# Single edits to a minibinder against a Brachyspira leucine-rich repeat protein

The target was a leucine-rich repeat domain-containing protein from *Brachyspira intermedia*.

Target sequence: FQNSQSIEKLTLGKNVQTIGDQAFFTLEFLKELIIPDSVKSIGMTAFAQSETIEKITIPASLTSVGMGAFSSCPNLTTVIYYGTSPSSINNNDALMYCNKLKTLILPNADTLDAGVWSGFLGGNFTDIRKQ

Starting binder sequence: GEYKFELENEEYAFTVLVEEKDGIYTITVMGKRPGGRARILLSYEVEKREDVELEDLAEKAVEDALYRVKHDPDRDPTKKRKLKQ

A model of the two together, with the target as the first chain:
């Protein structure tokens, strides 16, 4: 077991409800971010400029996401979202400047219509699936 | 609350994010060159002042970010400045 900075996957504790502003700013080793089902809010730029994150899983419980919470993640390709509708979260700019982000996986969505989802959270999704 | 401002000069397009919480503004300046990737150039906290408009605050933040890029290009932009008293 090496130091925690070498861990490629981070799973937060099940009782965390709030992730504050810039809480995980510029993570260097994390490839997959799984937001726990307990989390209801994420602050401004909380995970911004995370150079290694390739995939983010967002629970249905999340209702508040600060601007830029996942912004400028250059290797982020995929967001998995467990909510049913884009209106379940009130912030549209969390994913700004994620230039490789194209895939949105929606296991529980009411519709997979690209007109509904392509701009979700300020992303630019062109590969929208249920999976 | 949260606020977003878009500014630019000949070298950069800027996005300034401002969060107000408990009388404190947290300000983050993101910038990109044409064809480049957006990066955080500066982030800091200041006390809210009633005599300062948010647009002026955003313009000042961009000026400070440009000064830092020119004079300290290797500095870690993710470290917050201390609050002023």
């Amino acid at each position: 077991f090496q130091n925690s900075q070498s861990i490629e996957k981070l799973t937060l504790g099940k009782n965390v409800q709030t992730i504050g502003d810039q809480a995980f700013f510029t993570l260097e080793f994390l490839k997959e971010l799984i937001i726990p089902d307990s989390v209801k809010s994420i602050g401004m730029t909380a995970f911004a400029q995370s150079e290694t994150i390739e995939k983010i899983t967002i629970p249905a419980s999340l209702t508040s996401v600060g601007m830029g919470a996942f912004s400028s993640c250059p290797n982020l390709t995929t967001v998995i979202y467990y909510g049913t509708s884009p209106s379940s979260i009130n912030n549209n700019d969390a994913l700004m400047y994620c230039n490789k982000l194209k895939t949105l996986i929606l296991p529980n969505a009411d519709t997979l219509d690209a007109g509904v989802w392509s701009g979700f959270l300020g992303g630019n999704f062109t590969d929208i699936r249920k999976q | 609350g949260e606020y977003k401002f878009e500014l630019e000069n000949e070298e950069y397009a800027f996005t300034v994010l401002v969060e107000e919480k408990d009388g404190i503004y947290t300000i983050t300046v993101m910038g990109k060159r044409p064809g480049g990737r957006a990066r955080i150039l500066l982030s800091y906290e200041v006390e809210k002042r009633e005599d300062v408009e948010l647009e002026d605050l955003a313009e000042k933040a961009v000026e400070d970010a440009l000064y830092r890029v020119k004079h300290d290009p290797d500095r870690d932009p993710t470290k917050k400045r201390k609050l002023k008293q």

All structures and outcomes below were predicted by computer, and none was measured in an assay.

## 1. Glu2 to Arg

Changing the binder's Glu2 to Arg greatly weakened predicted binding. In the first strand, Glu2 had rested against the target's Gly66 and Met67 and hydrogen-bonded to the Met67 backbone. The mutant could not be placed reliably, so the cause was uncertain, although a longer, positive side chain may have suited this site poorly. The starting design remained the template.

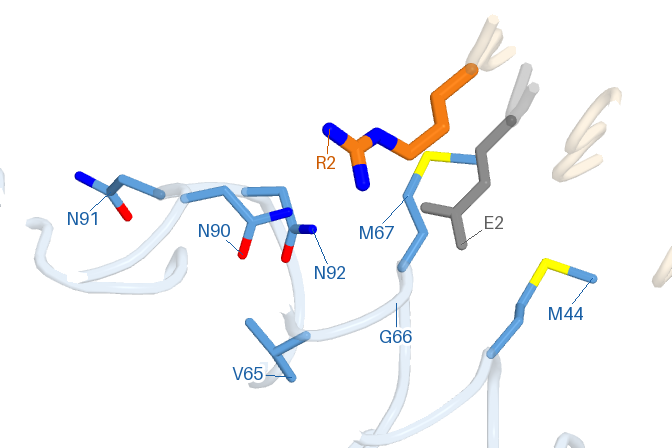
Glu2 to Arg near the target's Gly66 and Met67, with the old side chain gray, the new one orange and target residues blue. These views use one predicted model apiece and draw its polar contacts as dashes; the discussion ignores those that don't recur across predictions.

## 2. Ser43 to Ala

Carrying Ser43 to Ala, the binder was predicted to attach more firmly. This fourth-strand residue exchanged a hydrogen bond to the target's Gln22 for contact with its Phe25, while the binder's Thr28 took up a bond to Gln22. A methyl group beside an aromatic ring, with the glutamine still partnered, plausibly explained the gain. This mutant became the template.

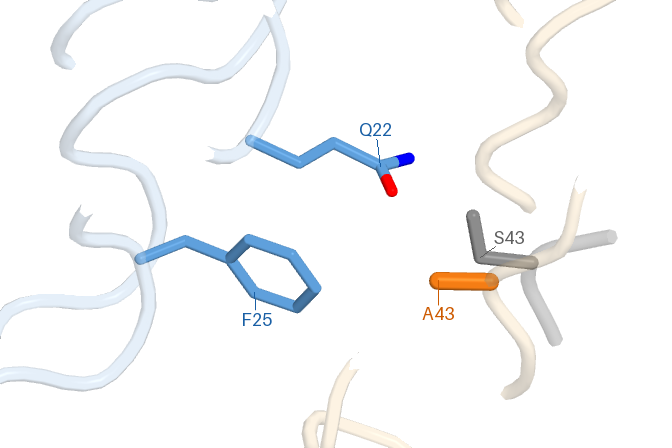
Ser43 to Ala beside the target's Gln22 and Phe25.

## 3. Ala38 to Thr

With Ala38 changed to Thr, the template's predicted affinity was retained. Both residues lay against the target's Tyr97 from a binder loop. Threonine also showed a backbone hydrogen bond to the target's Ser72, but alanine had made that bond in the starting design. The small addition appeared tolerable, and the edit was not kept.

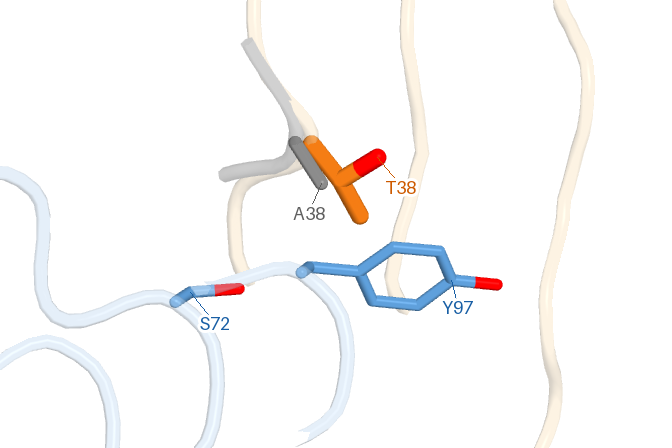
Ala38 to Thr beside the target's Ser72 and Tyr97.

## 4. Leu17 to Trp

The consequence of Leu17 to Trp was much weaker predicted binding. From the second strand, leucine had nestled among the target's Met44, Met67 and Met96. No dependable arrangement emerged for the mutant. Tryptophan is also hydrophobic, but its broad, rigid ring probably could not fit where leucine had.

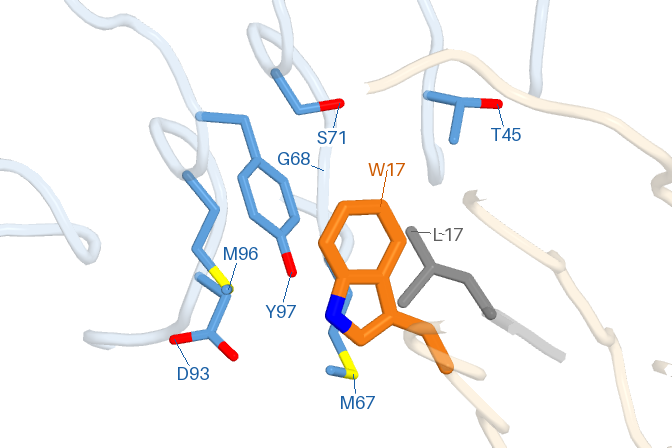
Leu17 to Trp near the target's Met67 and Met96.

## 5. Arg37 to Leu

With Arg37 replaced by Leu, the binder was expected to hold less firmly. The loop arginine had formed a salt bridge with the target's Glu51 and touched its Pro74, and leucine kept only the proline contact. The binder shifted, bringing its Lys32 against the target's Tyr97 and breaking its Thr28 bond to the target's Gln22. Nonpolar contact apparently could not replace the charge pair.

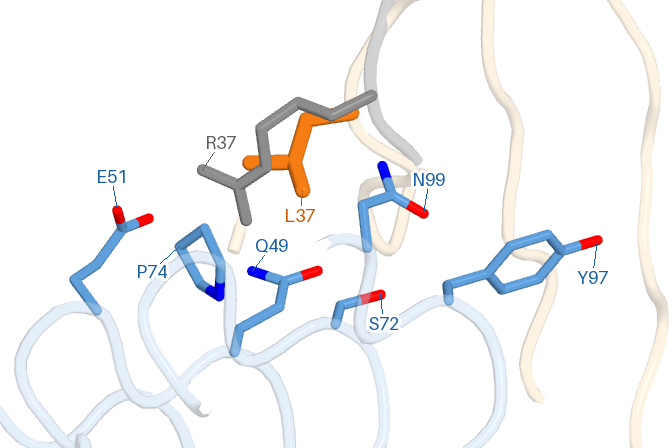
Arg37 to Leu near the target's Glu51 and Pro74.

## 6. Arg39 to Asn

Arg39 to Asn lowered predicted affinity relative to the template. There, this fourth-strand arginine had only grazed the target's Gln49 and Glu51, and asparagine brushed Gln49 alone. Such faint contacts explained little, although a positive charge near Glu51 may have helped even without a steady salt bridge.

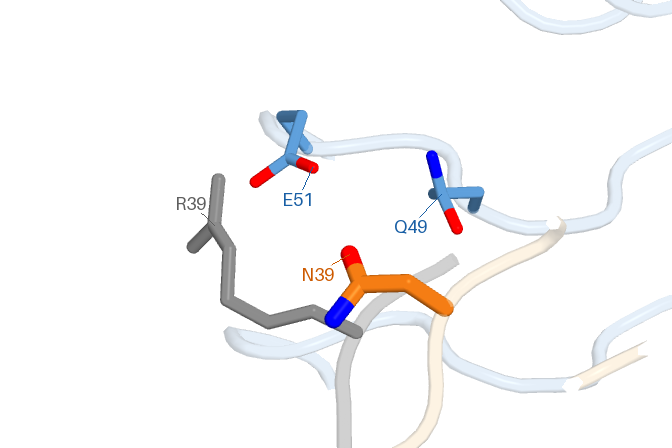
Arg39 to Asn near the target's Gln49 and Glu51.

## 7. Lys4 to Ile

Lys4 to Ile severely weakened modelled binding. This first-strand lysine had lain along the target's Met67 and paired its charge with the target's Asp93. The mutant's position on the target was left unresolved. Isoleucine offered hydrocarbon but no charge, which suggested that the salt bridge mattered.

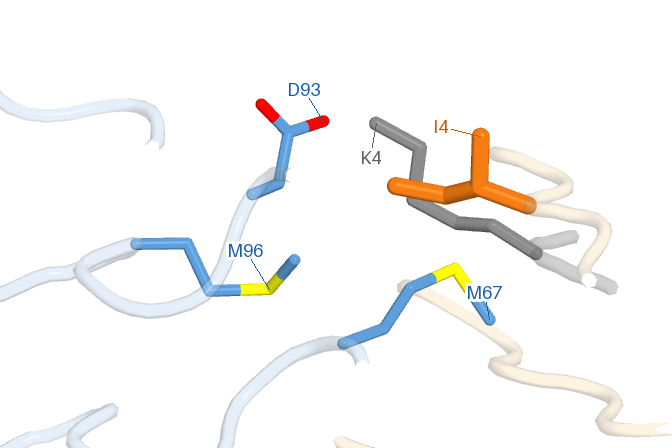
Lys4 to Ile near the target's Met67 and Asp93.

## 8. Glu19 to Ser

Carrying Glu19 to Ser, the binder was expected to attach more tightly. The second-strand glutamate had sat close to the target's Asp21, placing two negative charges together. Serine hydrogen-bonded to Asp21 instead and kept the contact with the target's Met44, probably turning repulsion into attraction.

Elsewhere, the binder's Lys21 formed a salt bridge with Asp21, and its Ile27 backbone bonded to the target's Gln22. Less favorably, the binder's Glu2 came near Asp21 and its Thr26 left Met44. This mutant became the template.

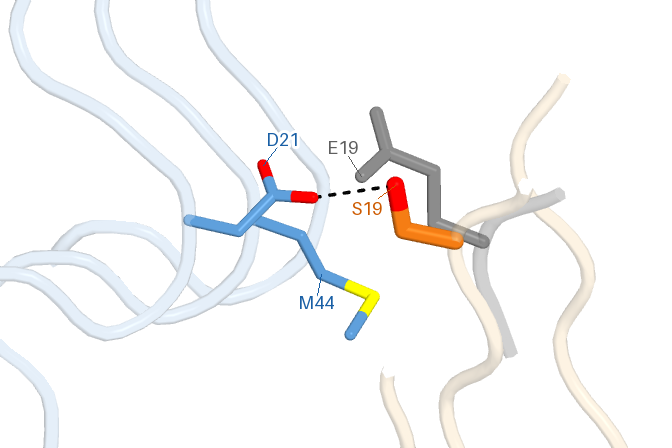
Glu19 to Ser beside the target's Asp21 and Met44.

## 9. Arg37 to His

Predicted affinity fell below the template's with Arg37 to His. Arginine had reached the target's Glu51, Pro74 and Ser72 backbone, whereas histidine merely skimmed the target's Asn99. Shorter and mostly uncharged, it seemed no better able than leucine to supply the salt bridge.

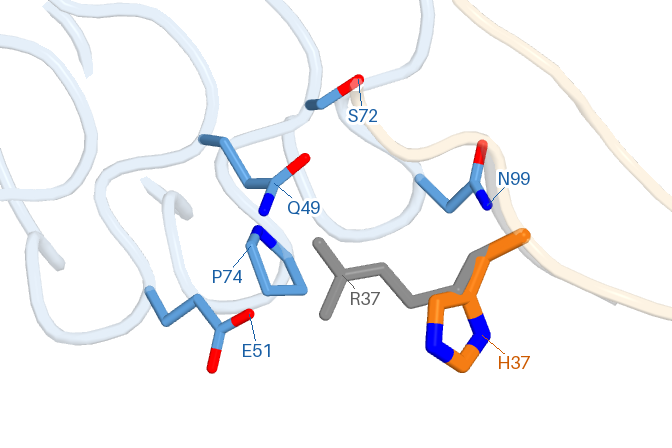
Arg37 to His near the target's Glu51, Ser72, Pro74 and Asn99.

## 10. Glu2 to Asp

Glu2 to Asp preserved predicted binding. Aspartate kept the hydrogen bond to the target's Met67 backbone and leaned on Met67 rather than Gly66. It no longer approached the target's Asp21, but the binder's Lys21 also lost its salt bridge there, so the effects may have cancelled. The template was unchanged.

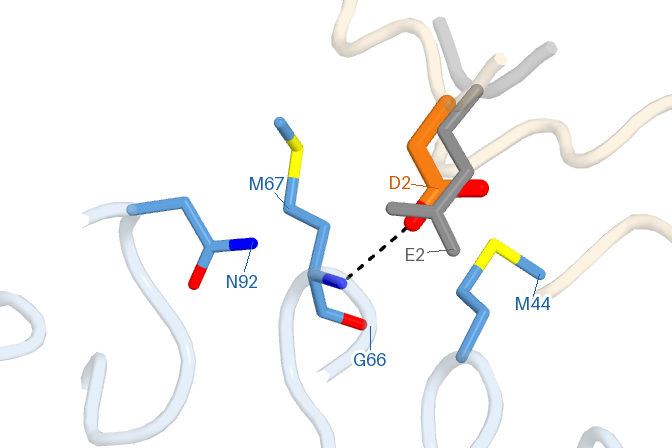
Glu2 to Asp beside the target's Gly66 and Met67.

## 11. Thr28 to His

With Thr28 changed to His, the binder was predicted to attach far less firmly. Like threonine, histidine hydrogen-bonded from the third strand to the target's Gln22 and Thr45. It also pressed against Gln22 and the target's Met44, while the binder's Ile40 met Thr45. However, the binder's Ser19 and Lys21 lost their bonds to the target's Asp21, and its Glu2 moved away from that residue. The larger ring may have pried the neighboring interface apart.

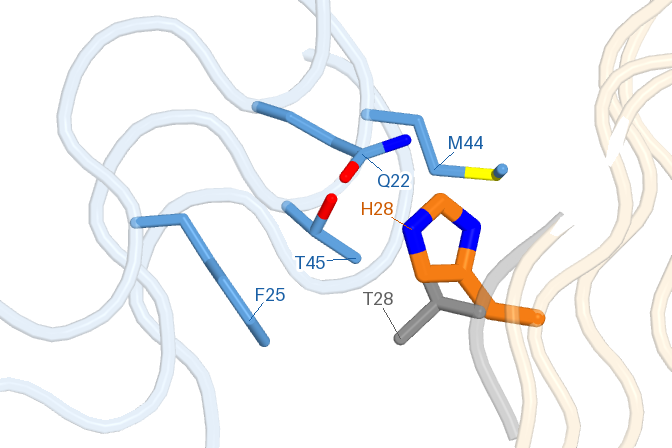
Thr28 to His among the target's Gln22, Met44 and Thr45.

## 12. Arg37 to Glu

Arg37 to Glu diminished predicted affinity. Glutamate lost arginine's bonds to the target's Glu51 and Ser72 and made only glancing contact with its Pro74 and Asn99. Since leucine and histidine had also fared worse, loss of the long, positive side chain was a likelier explanation than repulsion alone.

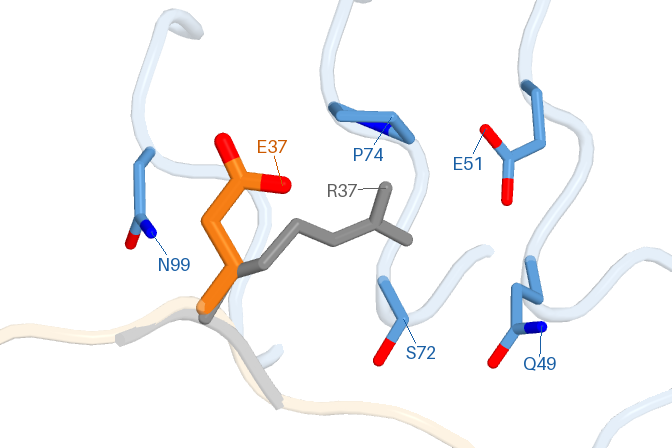
Arg37 to Glu near the target's Glu51, Pro74 and Asn99.

## 13. Leu42 to Gly

The consequence of Leu42 to Gly was stronger predicted binding. Neither residue made lasting contact with the target, so direct interactions did not explain the result. Removing the side chain may have let the fourth strand settle differently. This mutant became the template.

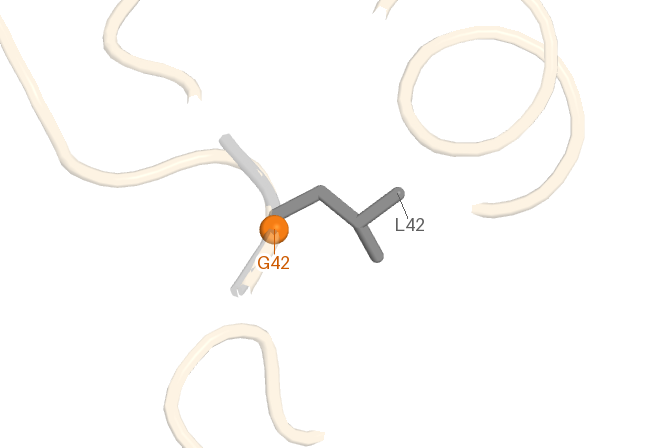
Leu42 to Gly, with no target residue near enough to be drawn.

## 14. Thr28 to Ile

Carrying Thr28 to Ile, the binder was expected to hold more loosely. Isoleucine touched the target's Gln22 and Thr45 but could hydrogen-bond to neither, and it lacked threonine's contact with the target's Phe25. The binder's Thr26 and Ile27 also disengaged from Gln22, and its Ile40 from the target's Ala48. Together with the histidine result, this suggested a need for both small size and polarity.

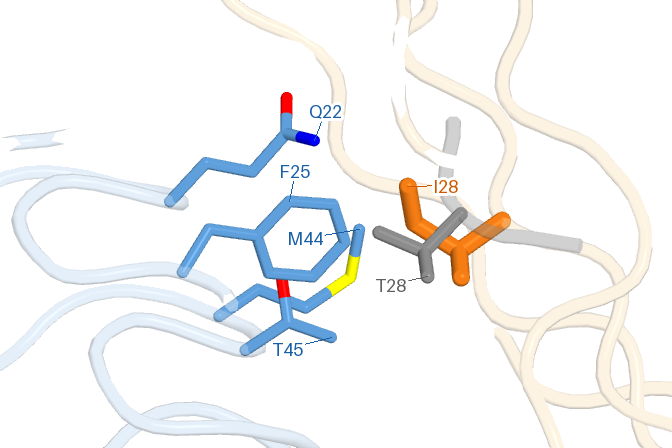
Thr28 to Ile among the target's Gln22, Phe25 and Thr45.

## 15. Ile40 to Tyr

Predicted affinity dropped steeply with Ile40 to Tyr. In the fourth strand, isoleucine had fitted against the target's Phe25, Ala48 and Gln49, with a backbone hydrogen bond to Gln49. Tyrosine kept all of these, reached the target's Thr45 and bonded to its Ser71. Yet the binder's Thr26 and Ile27 lost hold of the target's Gln22, and its Thr28 lost the bond to Thr45. The added bulk probably unsettled the third strand.

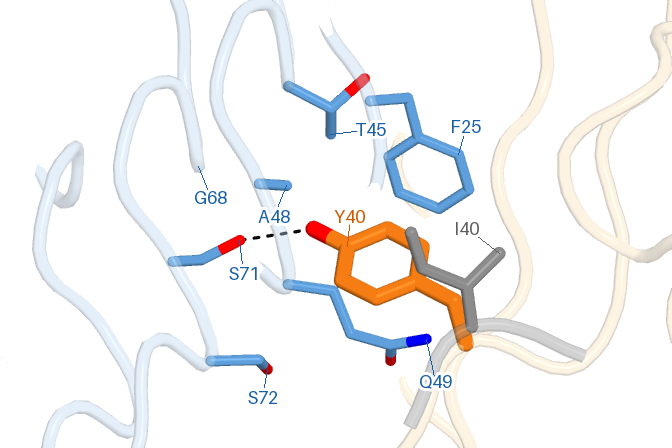
Tyr in place of Ile40, among the target's Phe25, Thr45, Ala48, Gln49 and Ser71.

## 16. Thr26 to Ile

Changing the binder's Thr26 to Ile left predicted binding essentially unchanged. Both side chains rested on the target's Gln22 from the third strand, so the hydroxyl appeared dispensable here. The edit was not carried forward.

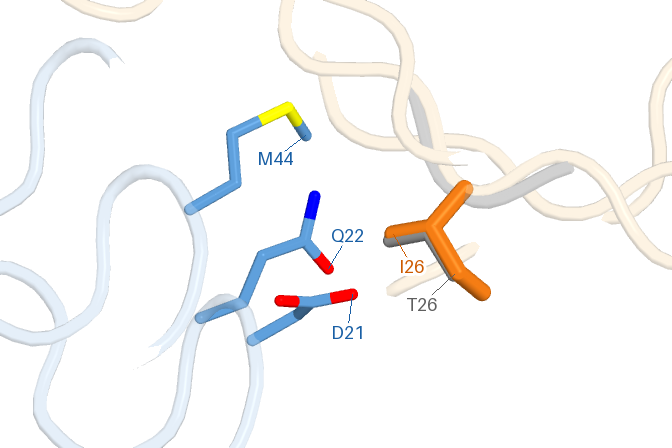
The binder's Thr26 to Ile edit beside the target's Gln22.

## 17. Leu17 to Arg

With Leu17 replaced by Arg, the binder was predicted to attach much more weakly. Leucine had again occupied the patch formed by the target's Met44, Met67 and Met96, and the mutant gave no trustworthy complex. A long, charged side chain probably suited these methionines poorly, and the tryptophan result likewise pointed to a compact hydrophobic residue.

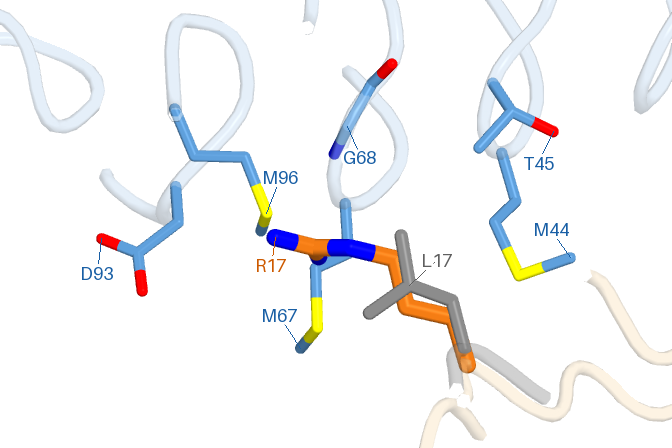
Leu17 to Arg, laid onto the earlier design's pose, near the target's Met44, Met67 and Met96.

## 18. Ala38 to Leu

Ala38 to Leu reduced predicted affinity. Leucine kept the backbone bond to the target's Ser72 and the contact with its Tyr97. The binder's Met30 lost touch with Tyr97, however, while its Glu2 gained a bond to the target's Asn92. As threonine had been tolerated, leucine may have been just large enough to crowd out Met30.

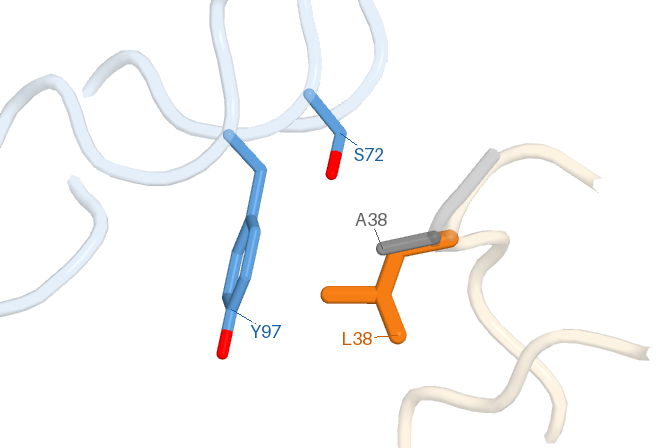
Ala38 to Leu beside the target's Ser72 and Tyr97.

## 19. Lys21 to Gln

Lys21 to Gln maintained predicted binding. The second-strand lysine had formed a salt bridge with the target's Asp21, whereas glutamine found no stable partner, and the binder's Glu2 gained a bond to the target's Asn92. The bridge was either of little value or offset by this new bond. The template was retained.

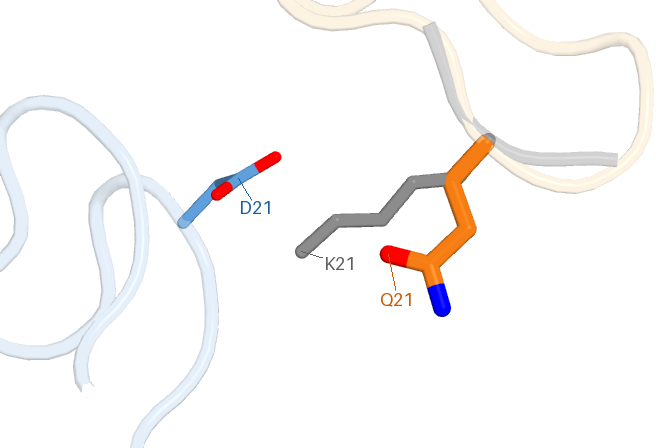
The binder's Lys21 to Gln edit near the target's Asp21.

## The final design and what the predictions favored

The best design combined Ser43 to Ala, Glu19 to Ser and Leu42 to Gly. It was predicted to bind far better than the starting design, and its interface was modelled with confidence.

Final binder sequence: GEYKFELENEEYAFTVLVSEKDGIYTITVMGKRPGGRARILGAYEVEKREDVELEDLAEKAVEDALYRVKHDPDRDPTKKRKLKQ

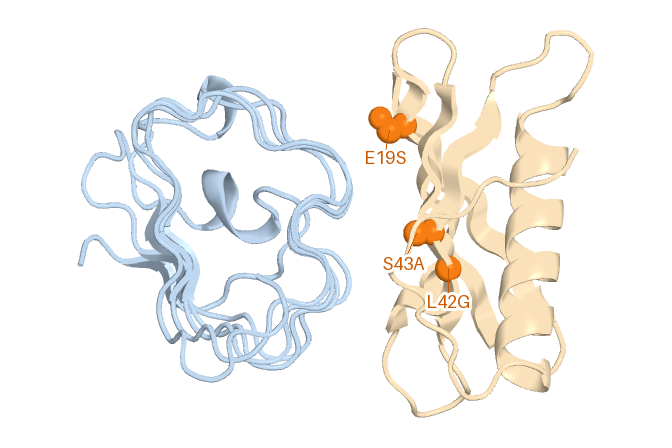
The whole final complex, with the target pale blue, the binder pale orange and side chains that differ from the start as orange spheres.

The predictions favored a binder whose interface was carried by compact residues: Leu17 among the target's methionines, Ile40 against its Phe25, Ala48 and Gln49, and a small, polar Thr28 bonding to its Gln22 and Thr45. Small side chains were also preferred at binder position 43, beside the target's Phe25, and at 38, beside its Tyr97. Glycine was favored at 42 for unclear reasons.

Among charged and polar binder positions, the predictions favored Lys4 opposite the target's Asp93, an acidic residue at 2 and a neutral hydrogen-bond donor at 19 facing the target's Asp21. Arginine was preferred at 37 and 39, near the target's Glu51, although neither formed a steady salt bridge in the final model. Binder positions 21 and 26 tolerated the edits tried.

The changes to avoid, on these predictions, were arginine at binder positions 2 and 17, an acid at 19, loss of the positive charge at 4, 37 or 39, and added bulk at 17, 28, 38 or 40, even where it brought new contacts.